# Side-chain swaps in a nanobody against an ASCH domain protein

The target is an ASCH domain protein from Jannaschia.

Target sequence: MTSLQEIVDANPEAETFRFGDDAARCDAILALVRSGRKTATCEAARHYGPRGDAWPEVGRRDVALDWDGTPALMVETVAVETRRWSEMDEAFVAAQGEFRDLAHWQKVYRPYFAATGGWSDDMKIMCETFRMVEDYAGKAP

Starting nanobody, numbered sequentially along the chain: EVQLVESGGGLVQAGGSLRLSCVASGIDSISDVMAWYRQPPGNERDWVATIVDDYTYYADSVKGRFTVSRDNAKNTLYLQMNSLEPEDTATYYCWDFDENIWGQGTLVTVSS

Predicted structure:
């Protein structure tokens, strides 16, 4: 069982994060990553910058935690791009692994963006592709 | 309205087996991602098993004894529980990823 301290010592620039907004969602999204279904994520571009989160950088490795804070996965950023809402497509949505199709993605994300800073069809979205490089819980398929 | 209904719980002797079912209604098919959780008396809800398409994942405490499976034609998720132990006593809950909903639970009591 690899501790968080061992991981941080070996990867001093890694940040920790959790998928989802509760324990069940977190568990399920980790399973989606482990199965190979999920290799992408996105967020409104306005959340990044000098007063926000750092823009994702290709090659950076970060630690996904279980909901209780135990290390679950190490992921590495493979690609980063900006798309407008109107440019989102089925291929990227499929890589996110959480949605049946583009229409489902739009149904989830439009209210989310509206509630967290505003929605428009030309809004910019950070689109990140990543890969799992370590499974600390030994649960990979 | 989408609903999940668990069944198959009951009283069973240690070493015995039970098969739990979770039937979904109000949707064409269950999510590709489904899970079982359990809540022992007086404790927090604990993860038991997750199924993602054909992949299955288990908590260490149940690995080798429990099997999660599904029948998409019946919109049903199953949990086969073998070699039951008193520590398996709990209310078992089904969870659907797409709908983010829980069933009402089915009680399993394992006597020594």
């Amino acid at each position: 069982m690899t501790s968080l301290q061992e991981i941080v010592d070996a990867n001093p620039e890694a940040e920790t994060f959790r998928f989802g907004d509760d324990a069940a969602r977190c568990d399920a999204i980790l399973a989606l990553v482990r199965s190979g279904r999920k290799t992408a994520t996105c967020e409104a571009a306005r959340h990044y910058g000098p007063r926000g989160d750092a823009w994702p950088e290709v090659g950076r490795r970060d630690v996904a935690l279980d909901w209780d804070g135990t290390p679950a996965l190490m992921v590495e950023t493979v690609a980063v791009e900006t798309r407008r809402w109107s440019e989102m497509d089925e291929a990227f949505v499929a890589a996110q692994g959480e949605f049946r199709d583009l229409a489902h993605w739009q149904k989830v994300y439009r209210p989310y963006f509206a509630a967290t800073g505003g929605w428009s069809d030309d809004m910019k979205i950070m689109c990140e592709t990543f890969r799992m490089v370590e499974d600390y819980a030994g649960k990979a398929p | 309205e989408v609903q999940l209904v668990e069944s198959g719980g009951g009283l069973v002797q240690a070493g015995g087996s039970l098969r739990l079912s979770c039937v979904a209604s109000g949707i064409d098919s269950i999510s590709d991602v489904m899970a079982w959780y359990r809540q022992p008396p007086g404790n927090e809800r604990d993860w038991v098993a997750t199924i993602v398409d054909d992949y299955t994942y288990y908590a260490d405490s149940v690995k080798g004894r429990f099997t999660v499976s599904r029948d998409n034609a019946k919109n049903t998720l199953y949990l086969q529980m073998n070699s039951l132990e008193p520590e398996d006593t709990a209310t078992y809950y089904c969870w659907d990823f797409d709908e983010n909903i829980w069933g009402q639970g089915t009680l399993v009591t394992v006597s020594s």

All structures and binding effects described here are inferred by computation, and none has been measured.

## D98F and E99Y

The first variant alters CDR3 of the starting design, which serves as the template. The binder's Asp98 forms a salt bridge with target Arg100, while its Glu99 has no steady contact. For binding, the pair is predicted to be inconsequential. The new Phe98 lies against target Glu98, Phe99, Arg100 and His104, and Tyr99 only grazes Arg100. The added packing may be offset by the lost charges.

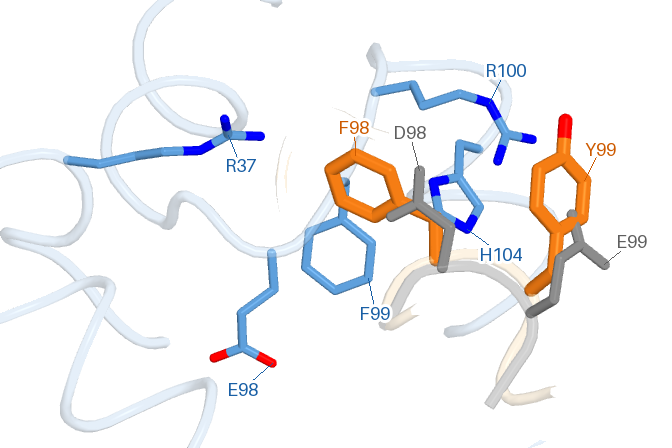
D98F and E99Y beside target Glu98, Phe99, Arg100 and His104, with old side chains gray, new ones orange and target residues blue. In every panel, a dashed line is a polar contact in that particular model; the text follows the consensus of the predictions, so the two can differ.

## D32P and E99Y

The binder's Asp32, in CDR1, forms a salt bridge with target Arg37 and is swapped here together with Glu99. The predicted verdict is neutral. The pose shifts: Pro32 brushes target residues 98 to 100 and His104, Tyr99 finds no steady partner, and the backbone of binder Ile30 hydrogen-bonds to target Arg100. New contacts seem to balance those lost.

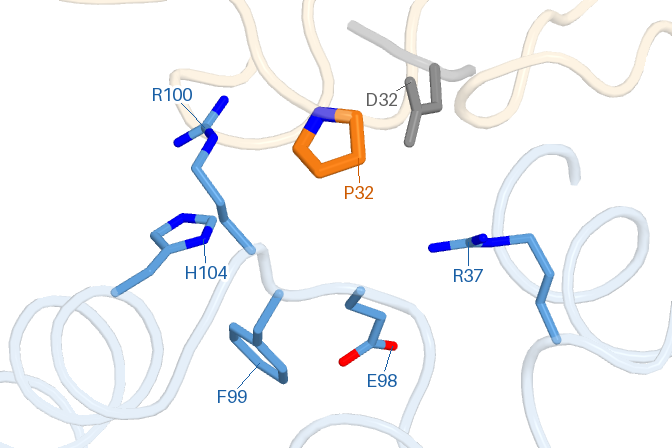
D32P with target Arg37, Glu98, Phe99, Arg100 and His104.

## D32E and F97M

This variant lengthens the acid facing target Arg37 and replaces CDR3 Phe97, which contacts target Arg25, Ala28, Ile29, Leu32 and Glu98. With these swaps, the nanobody ends up a far weaker binder in the prediction. No reliable pose emerges, so neither swap can be singled out.

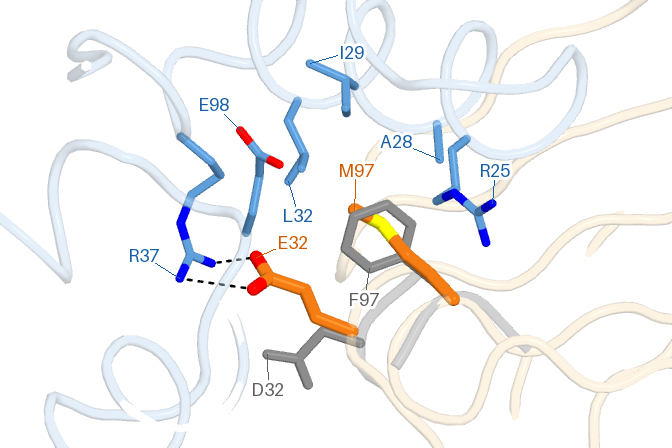
D32E and F97M with target Arg25, Ala28, Ile29, Leu32, Arg37 and Glu98.

## I30S and F97L

Here the binder's Phe97 becomes leucine, and its CDR1 Ile30, which has no steady target contact, becomes serine. If both swaps were made, binding would be expected to suffer severely. The pose is again uncertain. Both reduce hydrophobic bulk, but there are no dependable contacts to show which matters.

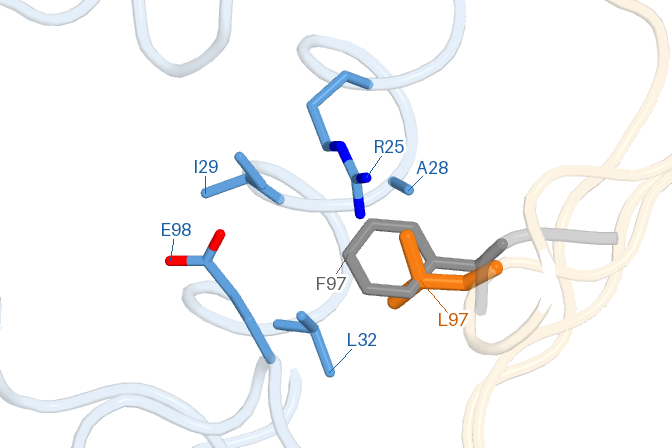
F97L with target Arg25, Ala28, Ile29, Leu32 and Glu98.

## E99Y

The binder's Glu99, with no steady partner in the template, is now swapped alone. The change is predicted to be harmful. Tyr99 makes no steady contact either, so the contacts do not explain the loss. It does suggest that D98F and D32P each compensated for E99Y in the earlier pairs.

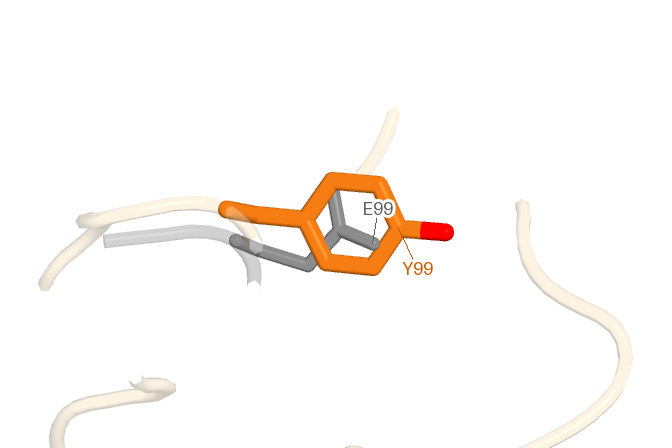
E99Y, with no target residue close enough to be drawn.

## D53I

In CDR2, the binder's Asp53 forms a salt bridge with target Arg37. The computed verdict on isoleucine here is a large loss, with no trustworthy pose. Isoleucine cannot pair with the arginine's positive charge, so this salt bridge is probably an anchor.

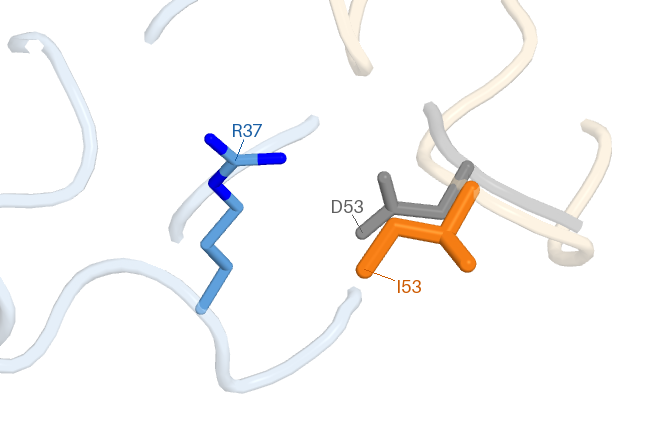
D53I with target Arg37.

## F97L and D98F

These CDR3 swaps replace the ring lying on the target helix around Ala28 and the acid paired with target Arg100. With both, the nanobody is predicted to be a stronger binder, and this variant becomes the template.

Leu97 touches only target Ala28, while Phe98 packs against target Glu98, Phe99, Arg100 and His104. The binder's Glu99 takes over the salt bridge to Arg100, and its Ser29 adds hydrogen bonds to that arginine. The combination appears to gain aromatic packing while keeping a charged partner for Arg100, which D98F with E99Y could not do. Neither swap is tested alone.

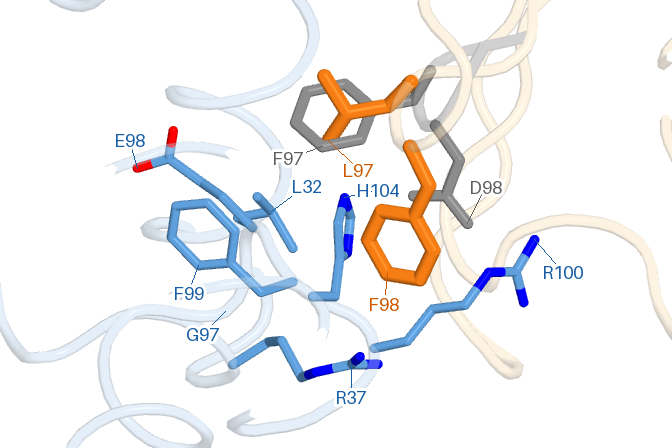
F97L and D98F with target Leu32, Glu98, Phe99, Arg100 and His104.

## Y55G and N100W

The template's CDR2 Tyr55 rests on target Ser35, and its CDR3 Asn100 hydrogen-bonds to target Arg25. If both were swapped, binding would probably be badly compromised. Trp100 packs on target Asp21 and Arg25, but Gly55 has no steady contact, and binder Ser29 loses a hydrogen bond to target Arg100. The missing tyrosine ring, the added bulk or both could be responsible.

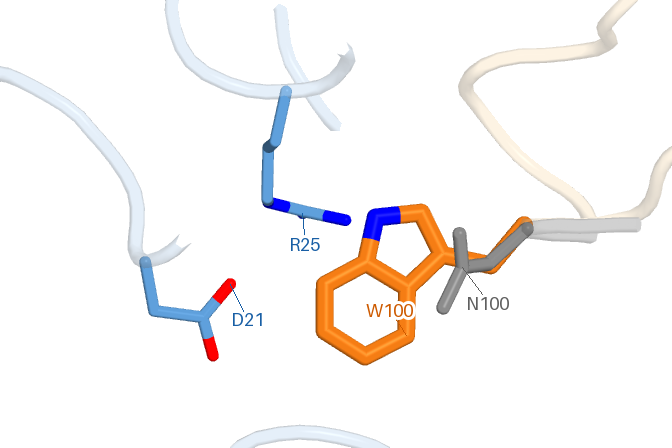
N100W with target Asp21 and Arg25.

## S29W and V52T

The binder's Ser29, in CDR1, hydrogen-bonds to target Arg100, and its Val52, in CDR2, packs on target Ala31 and Ser35. Swapping both is predicted to be very harmful. Trp29 holds no steady contact, and Thr52 only skims target Leu32, Ser35 and Arg37. Tryptophan removes a well-placed hydroxyl and threonine adds one at a nonpolar contact, so either could contribute.

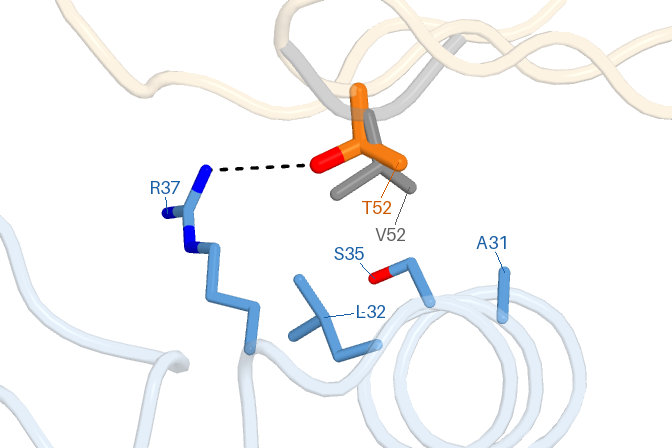
V52T with target Ala31, Leu32, Ser35 and Arg37.

## T50H

The binder's Thr50, in CDR2, makes only glancing contact with target Ala31. For histidine, the modelled verdict is a large loss. His50 reaches target Asp27 and Ala28, but binder Val52 and Tyr55 both leave target Ser35, and binder Ser29 loses a hydrogen bond to target Arg100. The rigid ring may wedge CDR2 away from the helix.

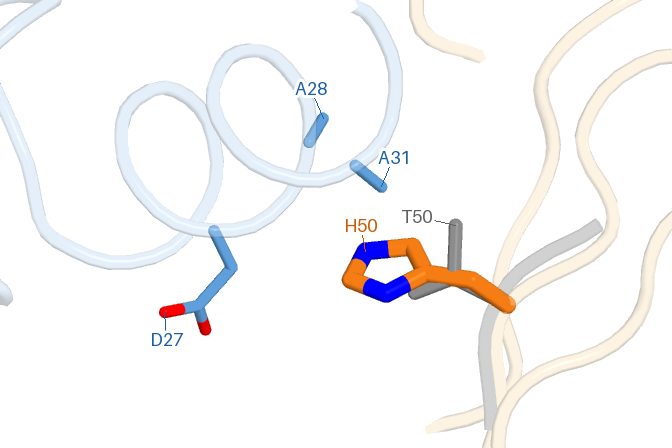
T50H with target Asp27, Ala28 and Ala31.

## F98I

The template's Phe98 covers target Glu98, Phe99, Arg100 and His104. With isoleucine in its place, the nanobody ends up a much weaker predicted binder. Ile98 keeps only Glu98, and the hydrogen bonds from binder Ser29 to target Arg100 disappear. Hydrophobicity alone seems insufficient: a broad, flat ring can span this patch where a branched chain cannot.

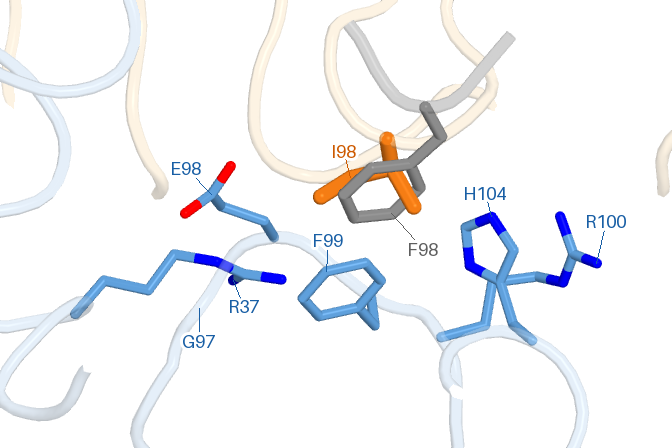
F98I with target Glu98, Phe99, Arg100 and His104.

## D32P and Y57S

The binder's Asp32 packs against target Arg37 and forms a salt bridge with it. Its CDR2 Tyr57 touches target Ala31, Arg34 and Pro141 and hydrogen-bonds to the backbone of Ser35. With both swaps, binding is expected to improve, and the variant becomes the new template.

Pro32 still packs on Arg37, now joined by binder Val52. Ser57 has no steady contact, but binder Tyr55 moves onto target Ala31 and Arg34. Proline may stiffen CDR1 while serine makes room for Tyr55, although their contributions cannot be separated.

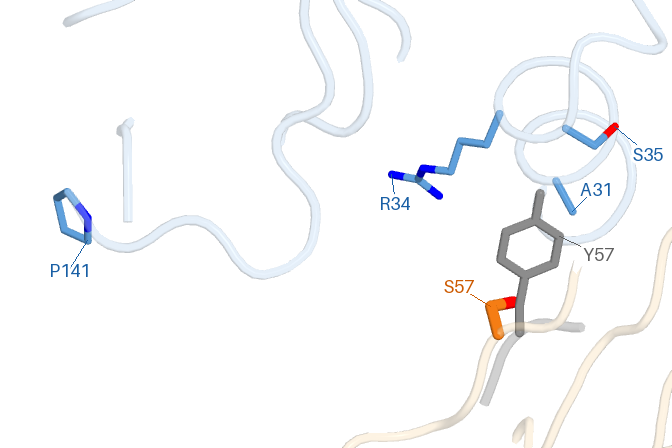
Y57S with target Ala31, Arg34, Ser35 and Pro141.

## I27D and P32S

In the template's CDR1, Ile27 lightly touches target Arg100 and Pro32 rests on target Arg37. These swaps together are predicted to be strongly detrimental. Ser32 hydrogen-bonds to Arg37, while Asp27 has no steady partner. The contacts change too little to explain the loss, though replacing nonpolar residues with polar ones may unsettle the loop.

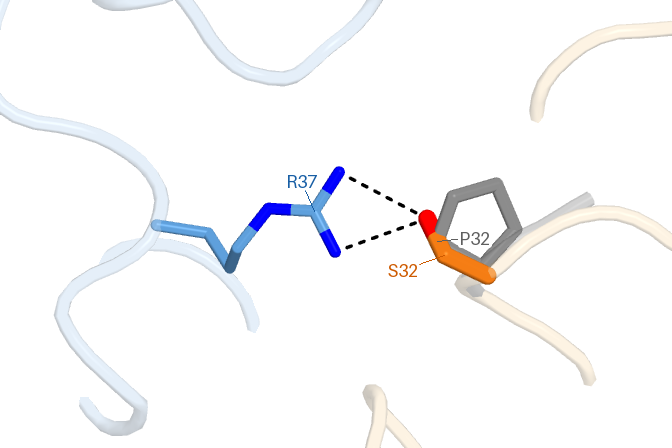
P32S with target Arg37.

## V33L

The binder's Val33, in CDR1, packs on target Ala28 and Leu32. The computed verdict on leucine is a gain, and the swap is carried into the template. Leu33 touches the same residues, while binder Leu97 shifts from Ala28 to Leu32 and binder Trp95 loses target Ala24 and Arg25. The longer side chain probably fills this hydrophobic part of the helix face more snugly.

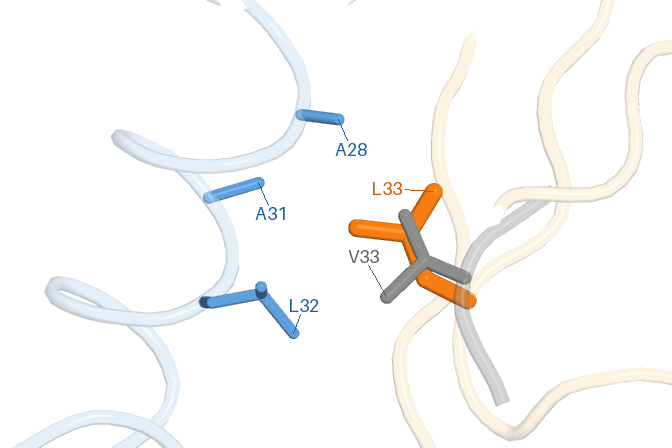
V33L with target Ala28, Ala31 and Leu32.

## P32A

The binder's Pro32 lies against target Arg37. With alanine there, the nanobody is predicted to bind much like the template, which is retained. Ala32 keeps the contact, and binder Trp95 regains target Arg25. A small nonpolar side chain seems sufficient, so proline's rigidity is probably not essential.

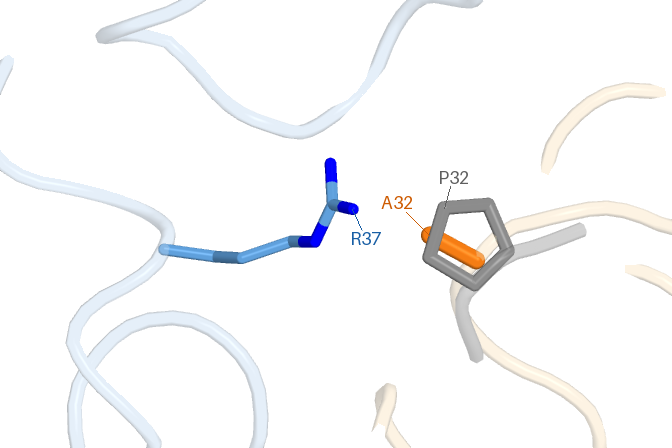
P32A with target Arg37.

## T50I and N100A

The template's Thr50 and Asn100 only graze target Ala31 and Arg25, respectively. If both were swapped, predicted binding would be essentially untouched, so neither is kept. Ile50 packs on target Asp27, Ala31 and Pro141, Ala100 still grazes Arg25, and binder framework Trp47 reaches target residues 139 to 141. Isoleucine seems easier to accommodate than histidine, at least alongside N100A, but the extra contacts bring no net predicted gain.

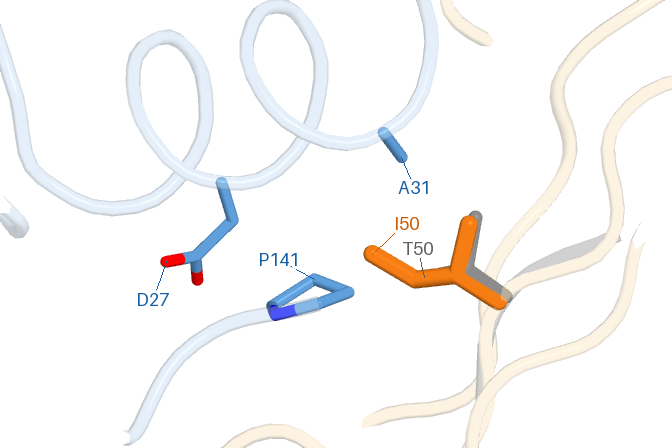
T50I with target Asp27, Ala31 and Pro141.

## The resulting design

The best design carries D32P, V33L, Y57S, F97L and D98F. It is predicted to bind far better than the starting nanobody, and its interface is modelled with confidence.

Final sequence: EVQLVESGGGLVQAGGSLRLSCVASGIDSISPLMAWYRQPPGNERDWVATIVDDYTSYADSVKGRFTVSRDNAKNTLYLQMNSLEPEDTATYYCWDLFENIWGQGTLVTVSS

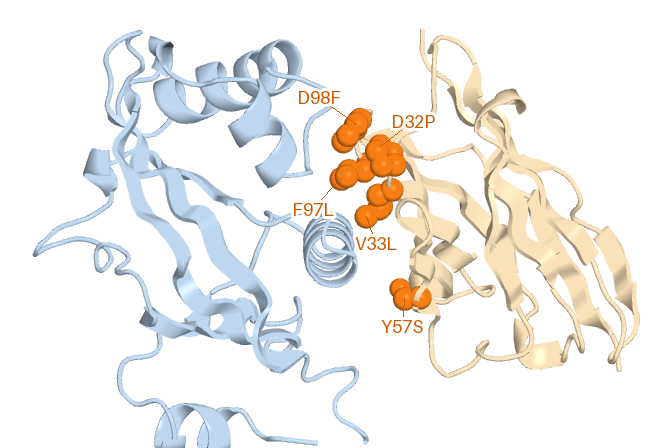
The final complex, with the target pale blue, the binder pale orange and the side chains that differ from the start as orange spheres.

## What the target wants from a binder

Along the target helix from Ala24 to Ser35, the predictions favor closely fitted nonpolar and aromatic side chains. The binder's Leu33, Trp95 and Leu97 cover target Ala28 and Leu32, while its Val52 and Tyr55 cover Ala31, Arg34 and Ser35. Its framework Tyr37 and Trp102 rest on target Ala24, with Tyr37 also hydrogen-bonding to Asp27.

At the target's loops, the predictions favor an acid at binder position 53 for Arg37, with proline or alanine nearby at position 32. They also favor an aromatic ring at binder position 98 against target residues 98 to 100 and His104, with binder Glu99 and Ser29 engaging Arg100.

The swaps to avoid, on these predictions, are isoleucine at binder position 53 or 98, histidine at 50 and tyrosine at 99. More tentatively, because they are tested only in pairs, the same holds for polar replacements at binder positions 27, 30 and 52, glycine at 55 and tryptophan at 29 or 100. Added contacts appear to help only when the existing hold on the helix and the loop arginines is preserved.